# Side-chain swaps in a minibinder against a bacterial OsmC-like protein

The target is a bacterial OsmC-like protein.

Target sequence: MTSSSTKNMVNGINIEQSFVIQKQIREDREGEIAKPKYQTTVTWNDGYHTTANVTDGQTVTGDEPPRYGGGGMGLSPQDLLLTAVGHCLTASYIGGLSAARINVKSLKLHVSGRVNFGVAYAVETGYPGFEDINVVVEIETDVPQEEVTALLEKLKATAPIPDTIMRPVPVNIEIRHPSK

Starting binder sequence: SRKRREAQRLIYELYRLLEFADNNGLSQDTINEARDVSGQIMDLLVDLDDMGIASEIFVIPAPLAQGDPSKDSQDEVRSLRKRAKRIIKKFEGQ

In silico complex, binder last:
């Protein structure tokens, strides 16, 4: 498929593959492709330093900044959450824009949020999570801005990570005590 | 081919769904039918190796709300109807 693969590459994405995957998801009766399971293992090392083992042997290093008692050797949970939001929206945007054959010259997301550590440190009562999460999208394409804005608004509705944090999704915790 | 004739028939059906919505307002039933018909068209176009028309079909269900017709405007539905009509002409010209 050498000739067809080049004309179906938009923004570095093979949109033929994207439409084939969409068809596979539509035909998937057992949920193997349409309902994948994601897993990670986070191992404590020392202090606030952690190592997460994720896909294909890749790792992520976690820590807290020195001003909060950490070693600064990795990303805080706040950094990781905001990064996940940004990565997910970027993937949704570039995937949909490419499927529509809209060429992207540049795309950058600025993700920010405020956390009140008063609750986490038991100084005050309230909700310990982010008070808000804000995303500013900088985008340049080869089509009118109004058309791009309208499409981006629709694409965010199907982005899994922003959806997960906007709804009350249960977090189930089971404590196990390894025996001898 | 049979797949090409079926794709042509389904694109025409999508146009009629959008015409109905343009004239009568967008309903959940129409959104569901347009999404389903669009999916069938996309699958046939992949089999026919017509990624250009596939990209044009893709943008029709994408602007429609995820099952919430109150989020779409009359102007948007009319624009999608016009797009479907252009797709019919382009597909017939191939």
């Amino acid at each position: 498929m050498t000739s067809s693969s080049t004309k179906n590459m938009v923004n570095g994405i093979n949109i033929e593959q994207s439409f084939v995957i969409q068809k596979q998801i539509r035909e998937d009766r057992e949920g193997e492709i349409a309902k994948p399971k994601y897993q990670t293992t986070v191992t404590w090392n020392d202090g606030y330093h952690t190592t997460a083992n994720v896909t294909d042997g890749q790792t992520v290093t976690g820590d807290e900044p020195p001003r909060y008692g950490g070693g600064g050797m990795g990303l805080s949970p706040q950094d990781l959450l905001l990064t996940a939001v940004g990565h997910c929206l970027t993937a949704s945007y570039i995937g949909g824009l490419s499927a529509a054959r809209i060429n992207v010259k540049s795309l950058k997301l600025h993700v920010s949020g405020r956390v009140n550590f008063g609750v986490a440190y038991a100084v005050e009562t309230g909700y310990p999570g982010f008070e808000d999460i804000n995303v500013v999208v900088e985008i340049e394409t080869d089509v009118p801005q109004e058309e791009v804005t309208a499409l981006l608004e629709k694409l965010k509705a199907t982005a899994p990570i922003p959806d997960t944090i906007m709804r009350p999704v249960p977090v189930n915790i089971e404590i196990r005590h390894p025996s001898k | 081919s049979r797949k090409r004739r079926e794709a042509q028939r389904l694109i025409y059906e999508l146009y009629r769904l959008l015409e109905f919505a343009d004239n009568n307002g967008l309903s959940q039933d129409t959104i569901n039918e347009a999404r389903d018909v669009s999916g069938q068209i996309m699958d046939l176009l992949v089999d026919l190796d017509d990624m250009g028309i596939a990209s044009e079909i893709f943008v029709i269900p994408a602007p429609l709300a995820q099952g919430d017709p109150s989020k779409d405007s009359q102007d948007e539905v009319r624009s999608l109807r016009k797009r479907a009509k252009r797709i019919i002409k382009k597909f017939e010209g191939q």

All structures and binding effects described here are computed predictions, and none has been measured.

## Binder helices 2, 3 and 4

The first design combines G39L in helix 2, S55Y in helix 3 and E76Q in helix 4, and is predicted to impair binding relative to the starting binder. Originally, the G39 backbone hydrogen-bonds to target R26, S55 hydrogen-bonds to the backbone of target A99, and E76 grazes target K154. The variant cannot be placed reliably on the target, so its contacts are unknown, although crowding at position 39 or 55 is plausible. The starting binder is retained.

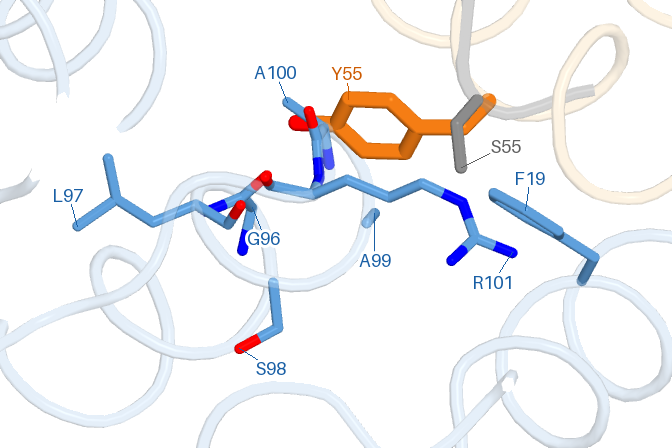
S55Y laid onto the starting pose near target F19, A99, A100 and R101, with the old side chain in gray, the new one in orange and target residues in blue. Dashes in these pictures mark polar contacts in a single prediction; only those that persist from model to model count as bonds in the text.

The helix 3 swap P61Q is predicted to improve binding greatly. Proline makes no consistent contact with the target, whereas glutamine hydrogen-bonds to target Q22, and binder V46 gains a contact with target V20. Removing a proline may also steady the helix by restoring a backbone hydrogen-bond donor. This becomes the best design so far.

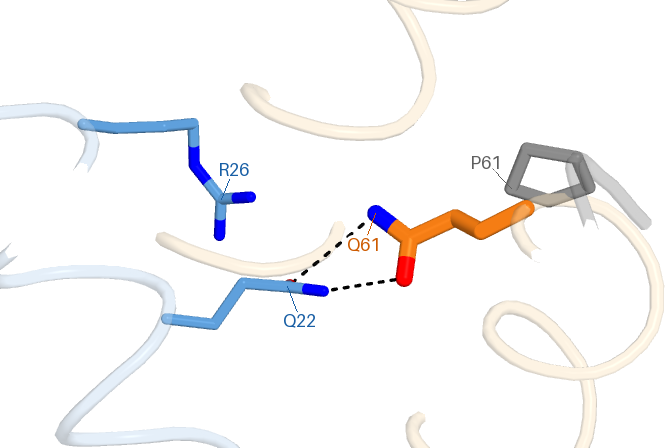
P61Q with target Q22 and R26.

D47I in helix 2, together with E76Q and R83H in helix 4, is computed to be unfavorable, and the swaps are dropped. The salt bridge from D47 to target K23 gives way to nonpolar contact, and the one that E76 makes with target K154 in the best design so far becomes a hydrogen bond. Position 83 loses a marginal contact with target E147. Removing acidic partners from the target's lysines is a likely cost, but the individual effects cannot be separated.

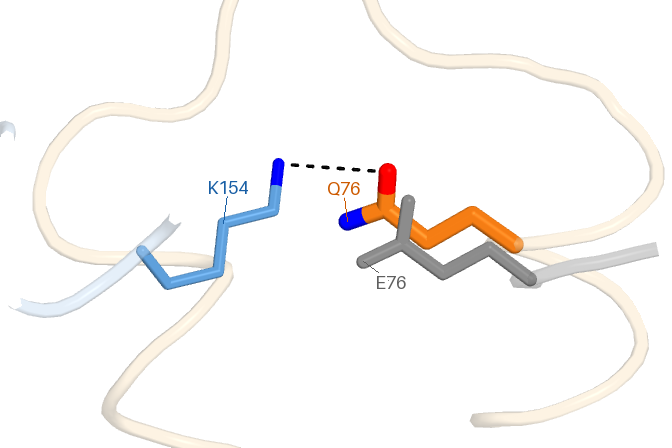
E76Q with target K154.

A design carrying D43E in helix 2 and A54L and A62I in helix 3 is computed to be strongly unfavorable. E43 keeps the salt bridge to target R26 but brings its charge close to target E27. L54 lies against target F19, as alanine does, and I62 rests on target K154 and L155, where alanine only skims the surface. Binder V46 loses its contact with target V20. Charge repulsion or added bulk could be responsible, and none of the swaps is kept.

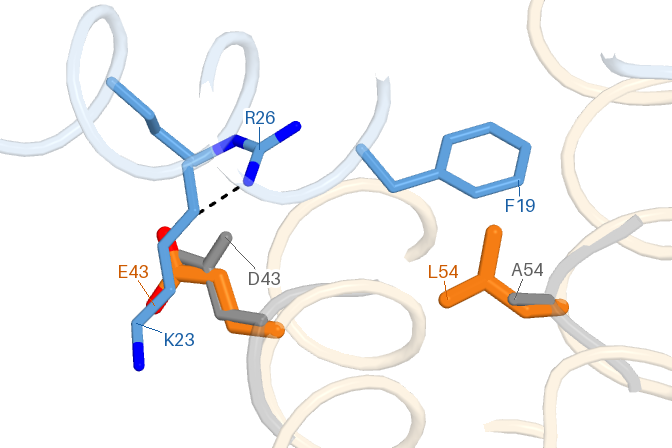
D43E and A54L with target F19, K23 and R26.

Combining D47F, Q61L and R83E is predicted to impair binding severely. Neither F47 nor E83 holds a stable contact with the target, so the salt bridge from position 47 to target K23 disappears. Leucine at position 61 only brushes target Q22 and cannot supply the side-chain hydrogen bond. These polar target residues appear better served by polar partners, and the design is set aside.

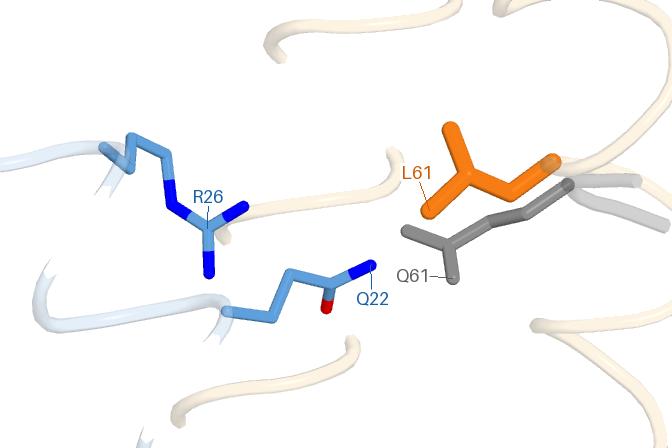
Q61L with target Q22 and R26.

D43W and Q61T, with Q66S in the loop after helix 3, are computed to be highly unfavorable. The swaps replace the aspartate paired with target R26, the glutamine bonded to target Q22 and the glutamine resting on target A157 and T158. The modelled placement of this variant is too uncertain to show what takes their place or which swap matters most. The best design so far still carries P61Q alone.

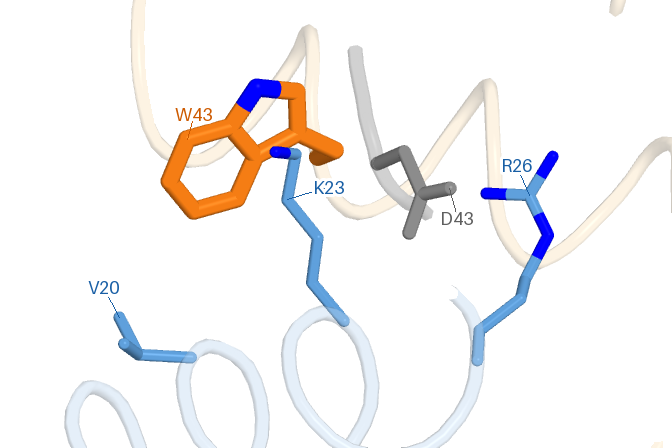
D43W with target V20, K23 and R26.

## The surfaces around target K154, F19 and A99

In helix 3, P63Y is predicted to improve binding by a large margin. Both proline and tyrosine lie against target K154, while elsewhere binder S55 gains contact with target A100 and binder V46 loses contact with target K23. The contacts alone hardly explain the size of the effect. An aromatic ring may cover more of the lysine's aliphatic chain, and the helix may benefit from losing a proline. P63Y is carried forward with P61Q.

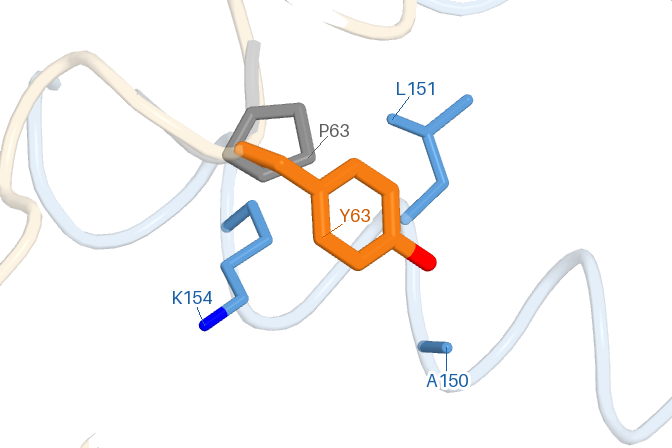
P63Y with target A150, L151 and K154.

M42I and D43W in helix 2, made alongside A54F, are computed to be very unfavorable. Positions 42 and 54 still touch target F19 and W43 still touches target K23, but the salt bridge to target R26 is gone. Also lost are the hydrogen bonds from binder G39 to target R26 and from binder S55 to target R101, and the contact of binder V59 with target A100. Such scattered losses suggest that the new side chains shift the binder on the target. The swaps are discarded.

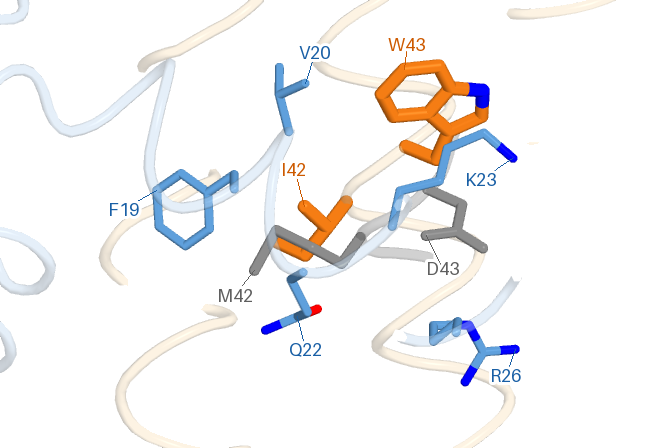
D43W and M42I with target F19, V20, Q22, K23 and R26.

Y63Q is predicted to impair binding sharply, so tyrosine stays. Glutamine still reaches target K154, and binder D43 now sits near the like charge of target E27. Because glutamine suits a helix well, the result suggests that the benefit of tyrosine depends on its ring and goes beyond the removal of proline.

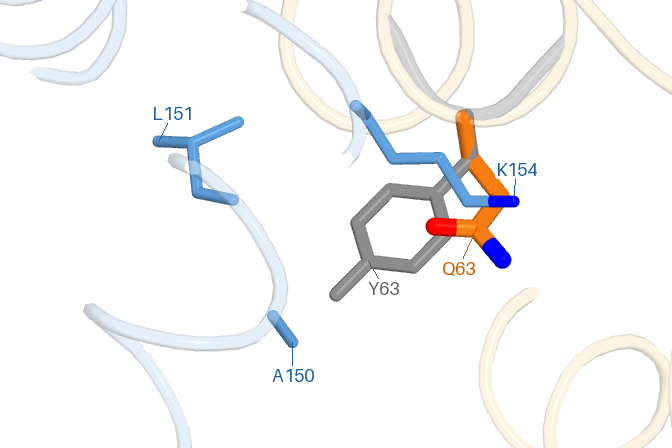
Y63Q with target A150, L151 and K154.

At the same position, Y63F is computed to be about neutral. Phenylalanine keeps the contact with target K154 and adds target A150 and L151, without a net gain. The hydroxyl therefore seems dispensable, and the comparison of proline, glutamine, tyrosine and phenylalanine points to the aromatic ring as the useful feature. Y63 is retained.

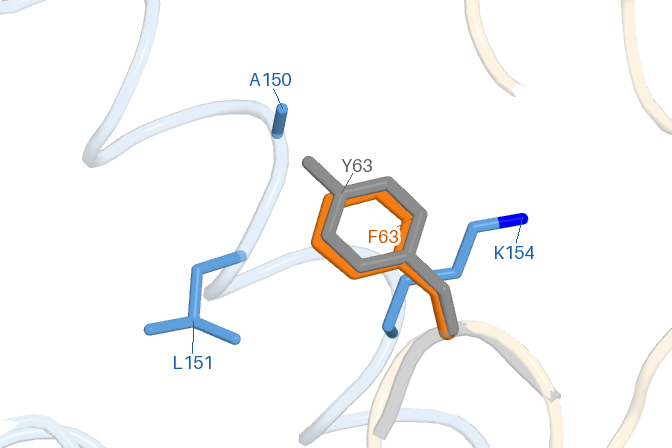
Y63F with target A150, L151 and K154.

The swap S55W, earlier in helix 3, is predicted to impair binding greatly and is not kept. Serine hydrogen-bonds to target R101 and to the backbone of target A99. Tryptophan gives up these bonds, although it touches target F19, A100 and R101. The site appears to suit a small hydroxyl side chain that can approach the target backbone, a reading consistent with the earlier design containing S55Y.

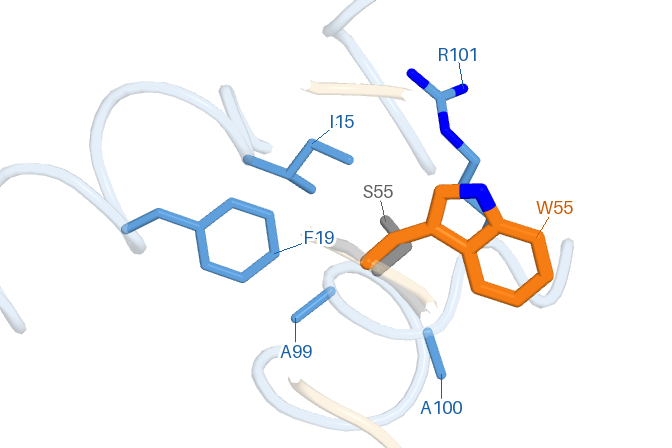
S55W with target I15, F19, A99, A100 and R101.

In helix 4, E76Y is computed to be unfavorable. Tyrosine leans on target K154 but cannot replace the salt bridge made by glutamate. The same lysine thus seems to favor a ring at binder position 63 and a negative charge at position 76, which also fits the designs containing E76Q. E76 stays.

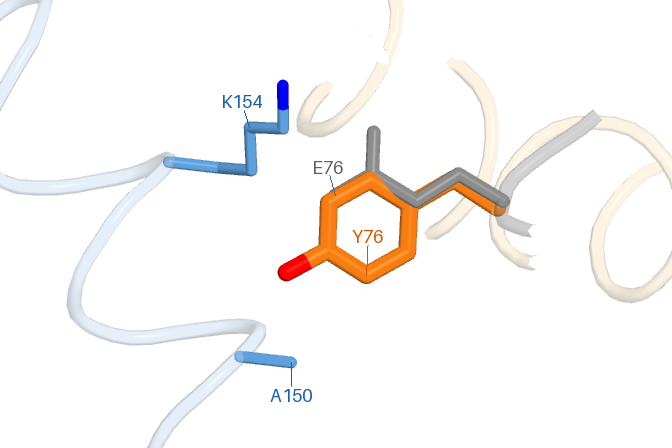
E76Y with target A150 and K154.

## The binder's loops and the face opposite target F19

The next design combines D49K in the loop before helix 3, G52D within that helix and Q66D in the loop after it, and is predicted to improve binding. D49 sits near the like charge of target E16, whereas K49 forms a salt bridge with it. G52 scarcely reaches target R101, whereas D52 forms salt bridges with target K7 and R101. D66 gives up most of the glutamine's contact with target A157 and T158.

Elsewhere, binder D43 and V46 gain packing against target R26 and K23, respectively, and binder K71 gains a backbone hydrogen bond to target K154. Better charge matching is the likely explanation, although no swap is tested alone. All three join the best design so far.

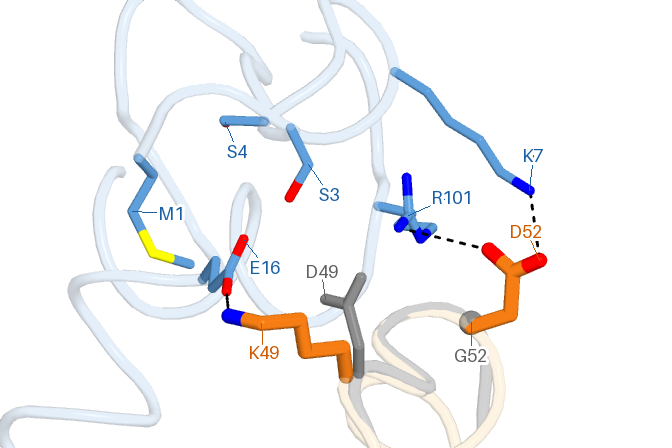
D49K and G52D with target K7, E16 and R101.

On this background, the helix 3 swap A54E is predicted to impair binding. Glutamate touches target F19 just as alanine does, so the contacts offer no direct explanation. Holding a larger, charged side chain against a nonpolar ring is probably costly, and the swap is dropped.

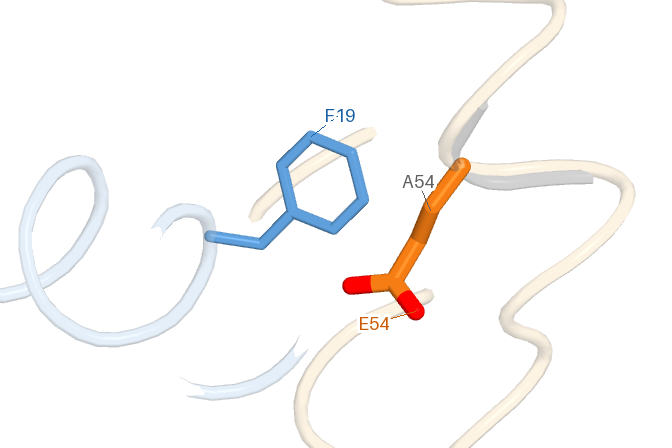
A54E with target F19.

A54G leaves predicted binding essentially unchanged. Glycine makes only slight contact with target F19, and binder D43 loses its packing against target R26. The alanine methyl group seems to contribute little. With the glutamate result and the combined designs containing leucine or phenylalanine here, this suggests that position 54 mainly needs to be small. Alanine is retained.

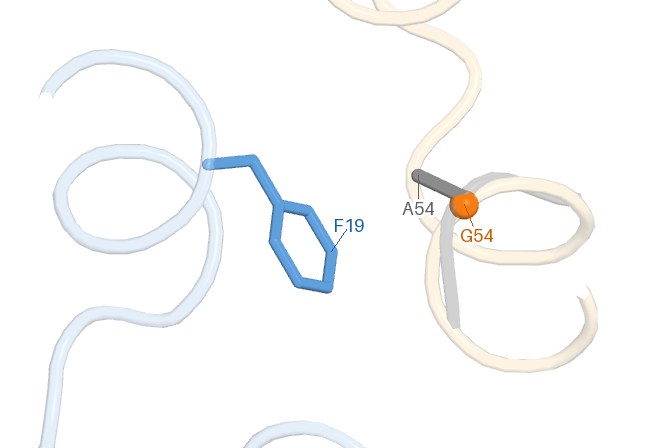
A54G with target F19.

In helix 2, M42Y is computed to be strongly unfavorable. Tyrosine keeps the contact with target F19 and adds target Q22, but binder F58 loses its own contact with F19. A rigid ring may disturb an arrangement that flexible methionine accommodates. The earlier design with branched isoleucine here is compatible with that view, though it includes other swaps. M42 stays.

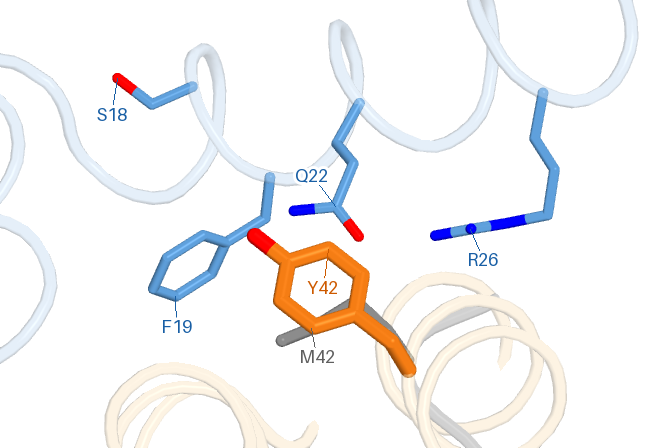
M42Y with target S18, F19, Q22 and R26.

For F58S in helix 3, the computed effect is roughly neutral. Phenylalanine spreads across target F19, G96, A99 and A100, while serine keeps the F19 contact and hydrogen-bonds to the A99 backbone. The new bond may offset the lost nonpolar surface. The best design so far keeps F58.

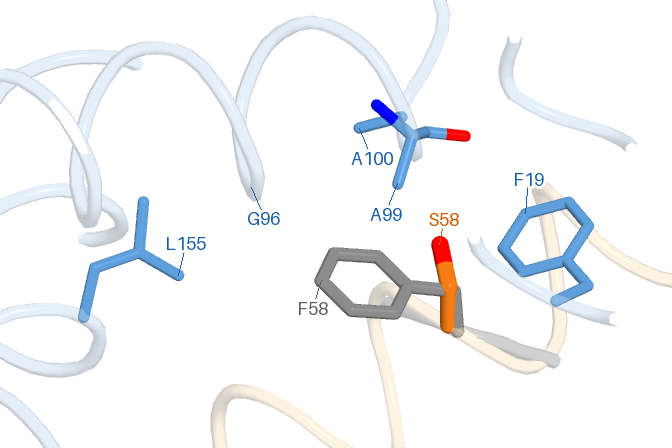
F58S with target F19, G96, A99, A100 and L155.

D72E, in the loop before helix 4, is predicted to make little difference to binding. Both acids form a salt bridge with target K154, and the loop and the flexible lysine can presumably absorb the extra methylene group. D72 is retained.

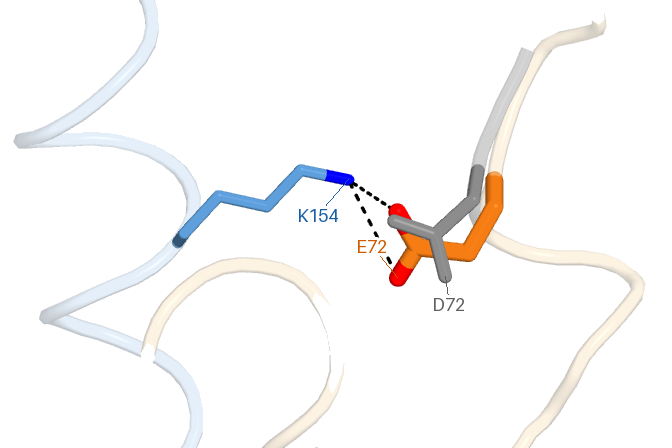
D72E with target K154.

## The whole interface

The best design overall carries D49K, G52D, P61Q, P63Y and Q66D. It is predicted to bind far better than the starting binder, and its interface is modelled with confidence.

Final binder sequence: SRKRREAQRLIYELYRLLEFADNNGLSQDTINEARDVSGQIMDLLVDLKDMDIASEIFVIQAYLADGDPSKDSQDEVRSLRKRAKRIIKKFEGQ

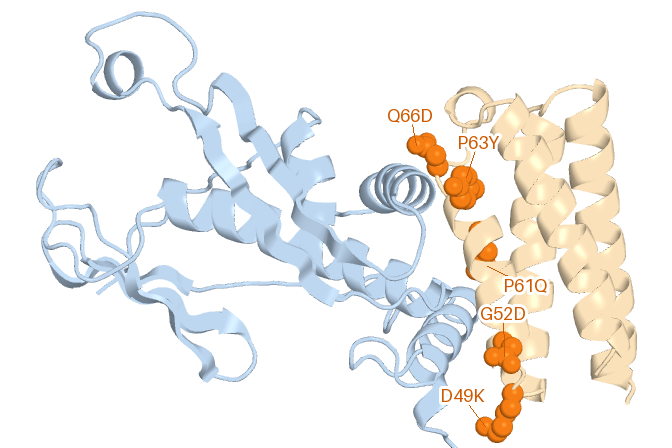
The final complex, with the target in pale blue, the binder in pale orange and the side chains that differ from the start as orange spheres.

The predictions favor a binder with glutamine at position 61 to hydrogen-bond with target Q22, an aromatic ring at position 63 against target K154, and serine at position 55 to bond with target A99 and R101. Each preference is supported by a single-swap comparison with a large effect. Around target F19, which binder M42, V46, M51, A54 and F58 all contact, they favor methionine at position 42 and a small residue at position 54. Position 58 accepts either phenylalanine or serine.

The predictions also favor complementary charges: binder acids at positions 43 and 47 for target R26 and K23, lysine at 49 for target E16, aspartate at 52 for target K7 and R101, and acids at 72 and 76 for target K154. The value of the charge is tested alone only at position 76, and the rest is inferred from contacts and combined swaps. The changes to avoid, on this evidence, are proline at 61 or 63, large rings at 42 or 55, bulk or negative charge at 54, and the exchange of a salt bridge or hydrogen bond for nonpolar contact alone.